Mutating a nanobody against Deinococcus glutaredoxin 2

The starting design is a nanobody that meets Deinococcus glutaredoxin 2 with all three CDR loops. All structures and binding effects here are computed predictions, not measurements.

Target: MTDSAAAPLPSTPLIPVFYTRASCKLCQQAEALLRAWEVPFQRVDIAGDEDLIARYGHHVPVLTLPLPGGERTLHRGPLTRSSLPALQLRLIRLRRELSSAPRQLH

Starting nanobody: DVQLVESGGGLVQAGGSLRVSCAASGRTSSLRVMGWFRQAPGKEREFVAAIYWIVGAAYYADSVKGRFTISRDSAKNTVYLQMNSLKPEDTAVYYCAAIRGFRDGPISGPGNYDYWGQGTQVTVSS

The two are predicted to dock like this:
């Protein structure tokens, strides 16, 4: 019996989605910090998308990770220099969990 | 308000390849995940693959990993499933499915999908 339990990593590298909007100064600051610390992300402007505005409009900036169990929130709200180490540790842990997800779910 | 139409099914010999497509039409702007499920006669519908629309992150059932590739063309609102190294066990009706908005459950769960196509038959002969 094959003992595969978890979905593998995606065919493209798994990177966070960064939800933002142009009129959001905290989003601009967060984006600048992510770039300065060389944290890769896919930028998504929520303007013009009713579902994204409803879900994230009062919470931007928001970072998520699109996982098999759903899109998990990594961070929401202001991102500061002191937030970055915890964010990066969380990313490392989530990526490890995905690639080493337990084959013992049986 | 969203219609999904599969195409590209057919008969293929074991070891062969086939590509199925699913075109989405209607109110497609809120689609977040598109996926493929399959159902063989007398069996339950099973997850095959899904892709997160915005980022392109793709996930697969263990039974198809390394053989099948899901991809998307955002401009055409179309998702593809490239099926290589086909086996008789892959014979099934393949259904395209989509999630509108956000769901907090696994993308492998058929109950989380809002829209379904009519299916396309894939038959793998030995």
């Amino acid at each position: 019996m094959t003992d595969s339990a978890a979905a593998p990593l995606p065919s493209t590298p798994l990177i966070p989605v960064f939800y933002t909007r142009a009129s959001c100064k905290l989003c601009q600051q967060a984006e600048a910090l992510l770039r300065a610390w060389e944290v890769p992300f896919q930028r998504v402007d929520i303007a013009g998308d009713e579902d994204l505005i409803a879900r994230y409009g009062h919470h931007v900036p928001v970072l998520t990770l699109p996982l098999p169990g759903g899109e998990r929130t990594l961070h929401r709200g202001p991102l500061t220099r002191s937030s970055l180490p915890a964010l990066q540790l969380r990313l490392i842990r989530l990526r490890r969990e995905l690639s080493s997800a337990p084959r013992q779910l049986h | 308000d969203v219609q999904l139409v599969e195409s590209g099914g057919g008969l293929v010999q074991a070891g062969g390849s086939l590509r199925v497509s699913c075109a989405a039409s209607g109110r497609t702007s809120s689609l977040r995940v598109m996926g493929w499920f399959r159902q063989a006669p007398g069996k339950e519908r099973e997850f095959v693959a899904a892709i997160y629309w915005i980022v392109g992150a793709a996930y697969y059932a263990d039974s198809v990993k390394g053989r099948f590739t899901i991809s998307r063309d955002s401009a055409k609102n179309t998702v593809y499933l490239q099926m290589n190294s086909l086996k008789p066990e892959d014979t099934a009706v393949y259904y395209c499915a989509a999630i509108r908005g956000f769901r907090d459950g696994p993308i492998s769960g058929p109950g989380n999908y809002d829209y379904w196509g009519q299916g396309t038959q894939v038959t793998v002969s030995s």

Numbering is sequential along each chain, not by an antibody scheme. In CDR2, Y52 and Y59 lie against target P66 and L67 and hydrogen-bond to their backbone. CDR1 reaches the target's acidic D49 and D51, while CDR3 spans from the target helix bearing R55 to the loop at P68. Each mutant is made from, and compared with, the incumbent, the best design so far.

1. S29D and S30M change CDR1, where S29 grazes target D49 and S30 hydrogen-bonds to target D51. The pair is predicted to be harmful. The pose shifts, D29 has no steady contact, and M30 rests against target D51 without the hydrogen bond. An added carboxylate probably suits this acidic patch poorly.

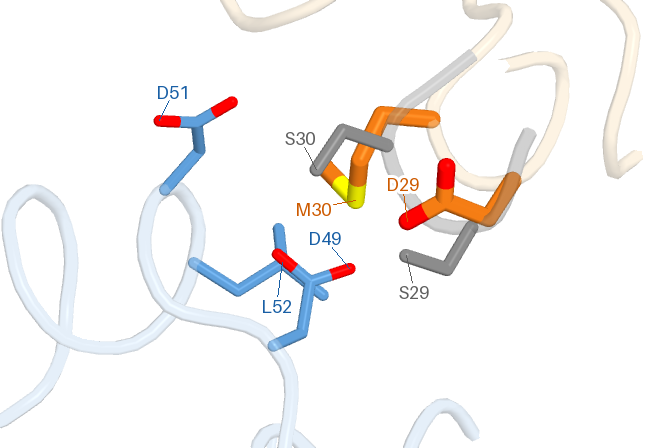
S30M and S29D by target D49, D51 and L52, with old side chains gray, new ones orange and target residues blue. Dashes in these pictures mark polar contacts in a single prediction; some don't hold up in repeat predictions, and the text doesn't count them.

2. Y59S, D104T and G105T come together. Y59 contacts target P10, P66, L67, P68 and L98, D104 salt-bridges target R55, and G105 skims target G69 and G70. The prediction is very harmful. No reliable pose emerges, plausibly because both a broad aromatic contact and a charge pair are removed.

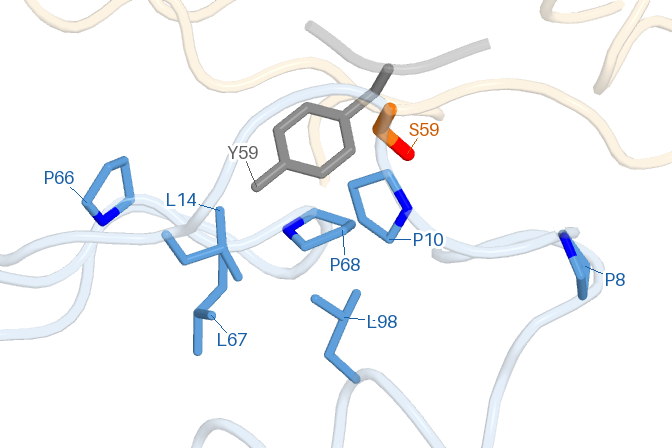
Y59S among target P10, P66, L67, P68 and L98.

3. F102L and P106A alter CDR3, where F102 lies against target D51, L52, R55 and Y56, and P106 brushes target P68 and G69. They are predicted to be harmless but no gain, so the incumbent stays. Despite a shifted pose, L102 keeps those contacts except target D51, suggesting the ring is dispensable.

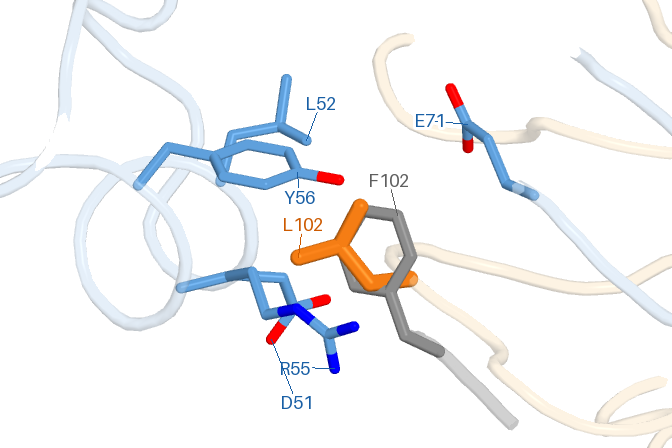
F102L beside target D51, L52, R55 and Y56.

4. S30I, G105P and I107L replace the serine bonded to target D51, the glycine near target G69, and an isoleucine that meets target P68 through packing and a backbone hydrogen bond. This mutant is predicted to be strongly harmful. It cannot be placed with confidence. Proline may distort CDR3, though no mutation is isolated.

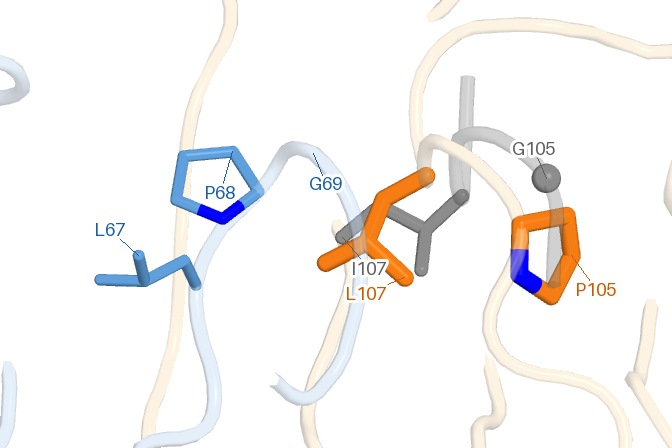
I107L and G105P near target L67, P68 and G69.

5. L31N replaces a leucine without steady target contact, and F102G removes the ring from the target helix. Predicted to be helpful, this mutant becomes the incumbent. N31 has no steady partner and G102 only grazes target R55. In the shifted pose, Y52 gains a hydrogen bond to the target G70 backbone, while R32 loses its salt bridge to target D49. The benefit may come from this reseating.

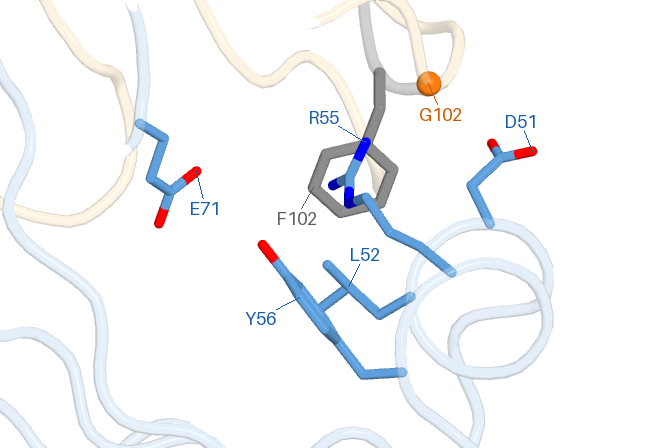
F102G beside target D51, L52, R55 and Y56.

6. G56K and I107W enlarge a glycine brushing target S11 and T12 and the isoleucine on target P68. The predicted effect is very harmful. K56 finds no steady partner, while W107 keeps target P68 and adds L67 and G70. The pose moves, perhaps to accommodate the indole, so added contacts need not mean a better fit.

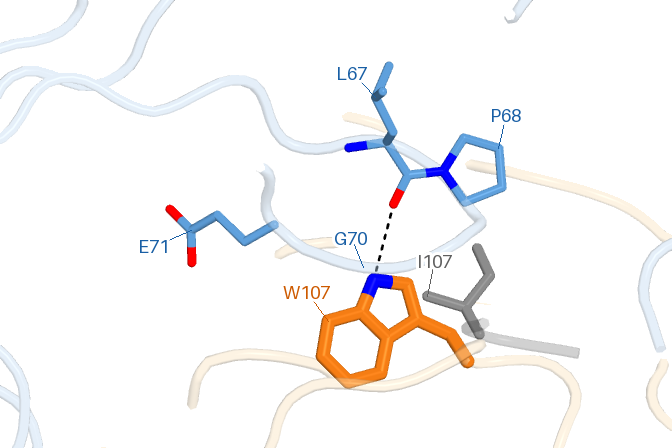
I107W with target L67, P68, G70 and E71.

7. R27K and Y52I follow. R27 salt-bridges target E50, while Y52 covers target P66 and L67 and hydrogen-bonds to the backbone of target L67, G70 and E71. Together they are predicted to be severely harmful. The pose shifts, K27 disengages and I52 retains only target P66; Y59 also loses its hydrogen bond. Isoleucine's lack of a hydroxyl probably contributes.

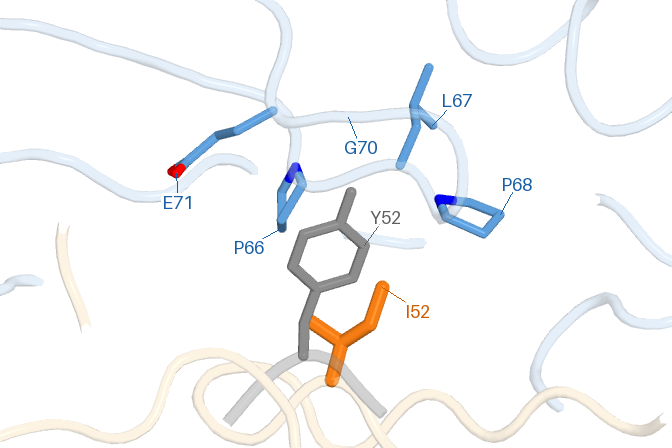
Y52I with target P66, L67, G70 and E71.

8. R32M and G105R replace an arginine now without steady contact and the glycine skimming target G69 and G70. The pair is predicted to be neutral and is not kept. Neither position's contacts change, though R103 gains a backbone hydrogen bond with target E71. Both new side chains may stay largely clear of the interface.

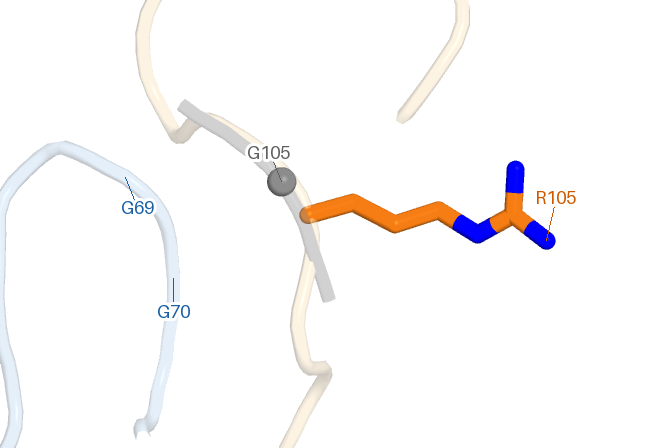
G105R near target G69 and G70.

9. I99R changes a CDR3 residue with no steady target contact. It is predicted to be helpful and joins the incumbent. R99 has no steady partner either; D104 now leans on target R55, and Y52 loses its bond to target E71. These contacts do not clearly explain the gain.

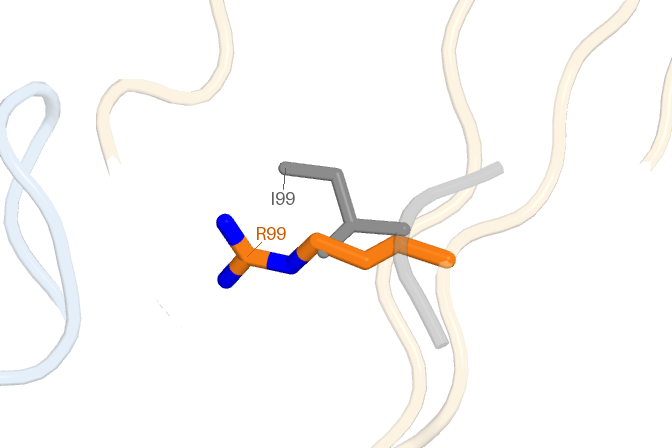
I99R, with no target residue near enough to draw.

10. I54T, G102A and I107V come together. I54 touches target Q42 and V44, the G102 backbone bonds to target R55, and I107 sits on target P68. The combination is predicted to be helpful, and all three are carried forward. T54 meets target V17, A102 meets target D51, V107 preserves the hold on target P68, and G101 now bonds to target R55. Small side chains may fit these sites well, but the credit cannot be divided.

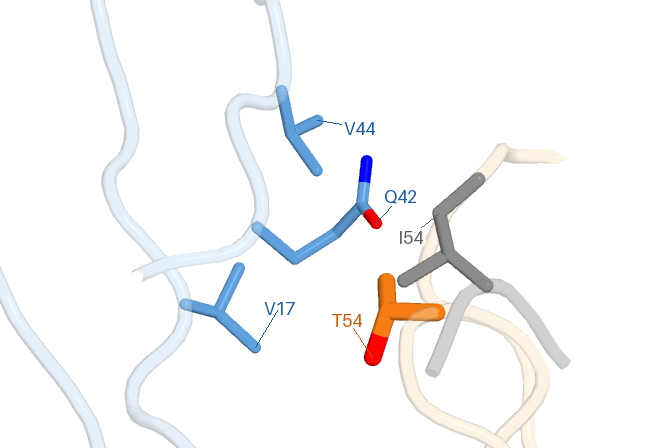
I54T beside target V17, Q42 and V44.

11. R27F, V55N and R100Y replace residues that respectively graze target G48, touch target Q42 and salt-bridge target D51. This set is predicted to be very harmful. N55 gains contacts, including a hydrogen bond to the target I15 backbone, but F27 has no steady partner and Y100 merely rests on target D51. Losing the charge pair is a likely cost.

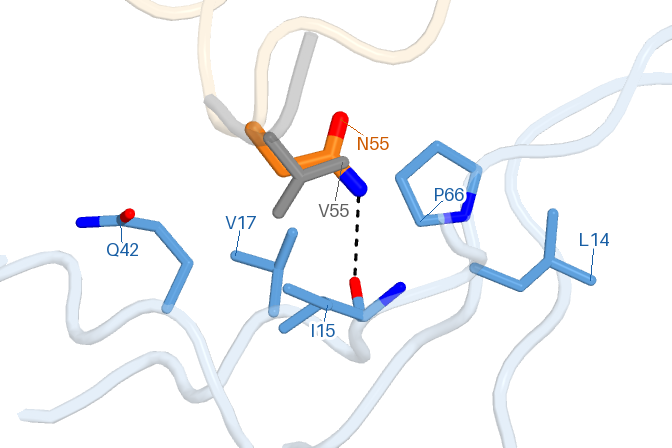
V55N among target I15, V17, Q42 and P66.

12. R100S and V107Y change the arginine paired with target D51 and the valine on target P68. The prediction is strongly harmful. S100 hardly reaches target D51. Y107 keeps the valine's contacts, but Y52 loses its packing against target L67 and its bond to G70. Lost charge and added bulk may both matter.

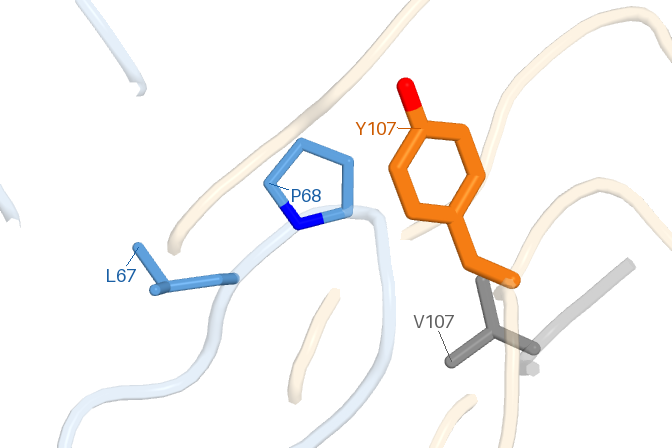
V107Y beside target L67 and P68.

13. G105A adds a methyl group where the binder skims target P68, G69 and G70. It is predicted to be harmful. Local contacts persist, but T54, G101 and A102 lose target V17, R55 and D51, respectively. A subtle change in loop shape is possible; simple crowding fits poorly, since mutant 8 tolerates arginine here.

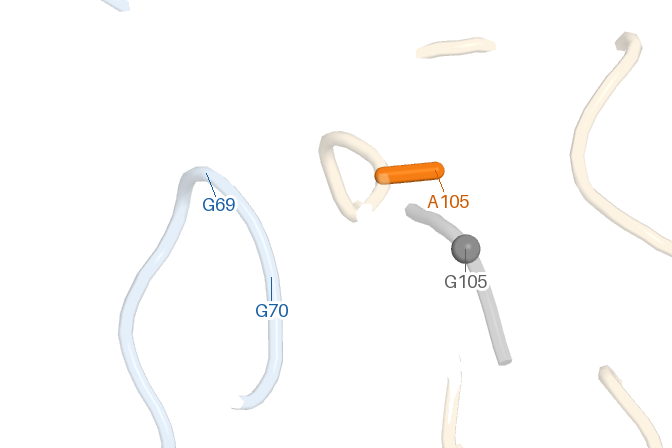
G105A near target G69 and G70.

14. T54K and A102R put positive charges at positions touching target V17 and D51. The mutant is predicted to be harmful. R102 forms a salt bridge with target D51, but the pose shifts, K54 moves to target Q42, and N31 loses contacts it has acquired with target Y19 and L52. Lysine may be ill suited beside the nonpolar target V17.

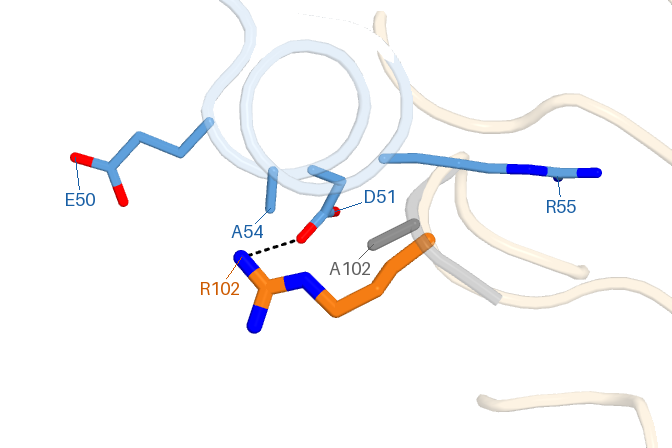
A102R by target E50, D51, A54 and R55.

15. V107F alone replaces the valine on target P68. Its predicted effect is severely harmful. F107 keeps the local contacts, yet the binder shifts, parting N31 from target Y19 and T54 from target V17 and breaking the Y52 bond to target G70. With mutants 6 and 12, this suggests that a ring here disturbs the wider interface.

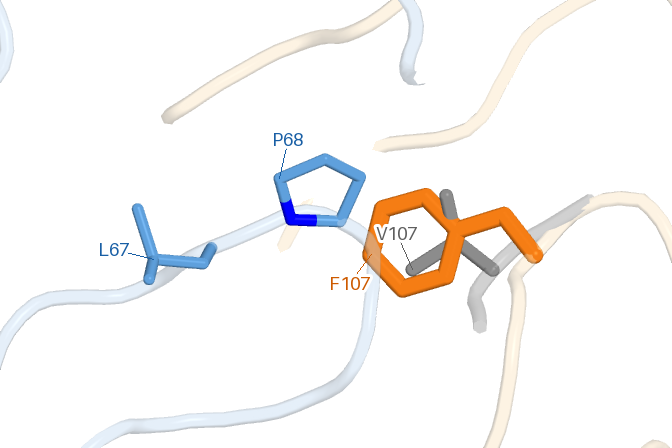
V107F by target L67 and P68, with the old binder laid onto the new pose.

16. T54K alone replaces the threonine against target V17. It is predicted to be very harmful. In a shifted pose, K54 only brushes target V44, D49 and L52, and N31 and A102 lose their packing. A long, charged side chain seems not to fit, and the milder result of mutant 14 suggests that A102R partly compensates there.

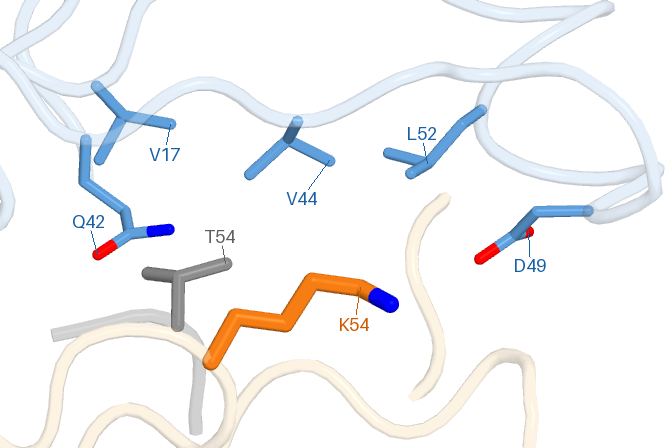
T54K among target V17, Q42, V44, D49 and L52.

17. N31Y enlarges the residue lying against target Y19 and L52. The prediction is harmful. Y31 makes no steady contact, the pose changes, and T54 trades target V17 for V44. The ring is probably too large for the space asparagine occupies.

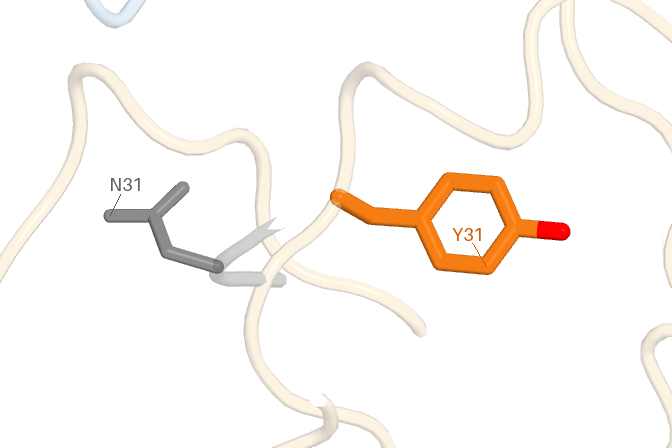
N31Y, with the old binder laid onto the new pose and no target residue near enough to draw.

18. S29L, G105S and P106V alter light contacts, S29 with target D49 and the other two with target P68 to G70. They are predicted to be strongly harmful. L29 has no steady partner, S105 still skims the loop, and V106 presses on target G69. The pose shifts, costing N31, Y52 and T54 contacts, perhaps because the glycine and proline help shape CDR3.

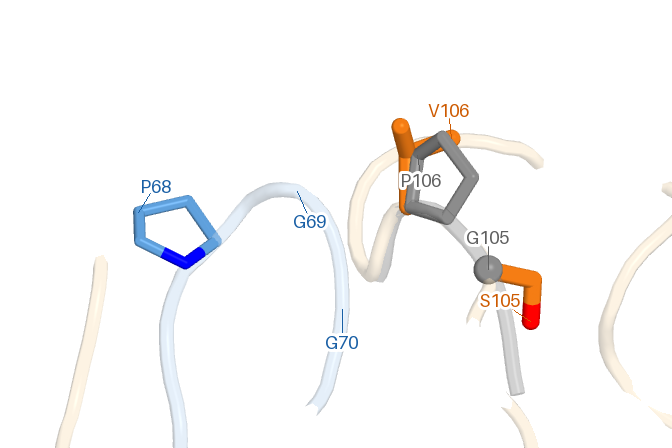
P106V and G105S near target P68, G69 and G70.

The best design is mutant 10, carrying L31N, I54T, I99R, F102A (by way of glycine) and I107V. It is predicted to be far better than the start, and its interface is modelled with confidence.

Final nanobody: DVQLVESGGGLVQAGGSLRVSCAASGRTSSNRVMGWFRQAPGKEREFVAAIYWTVGAAYYADSVKGRFTISRDSAKNTVYLQMNSLKPEDTAVYYCAARRGARDGPVSGPGNYDYWGQGTQVTVSS

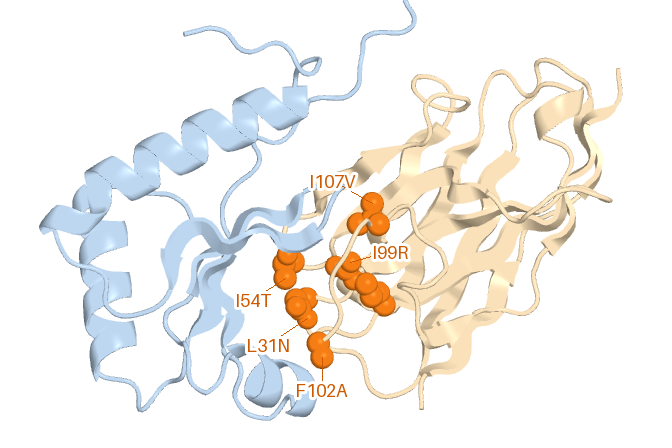
The final complex, with the target pale blue, the binder pale orange and side chains that differ from the start as orange spheres.

The predictions favor tyrosines at binder positions 52 and 59, covering target P66 and L67 and hydrogen-bonding to the nearby backbone. On the target helix they favor complementary charges, binder R100 for target D51 and binder D104 for target R55, which the backbone of binder G101 and R103 also engages. Compact side chains complete the fit: N31 on target Y19 and L52, T54 on target V17, V55 on target Q42, A102 on target D51 and V107 on target P68. Arginine is favored at binder position 99 despite lacking steady contact, and glycine is a safe choice at 105. The predictions disfavor aromatic rings at binder position 107, tyrosine at 31 and lysine at 54, and, less certainly because those mutations come in groups, removal of either tyrosine or either salt bridge.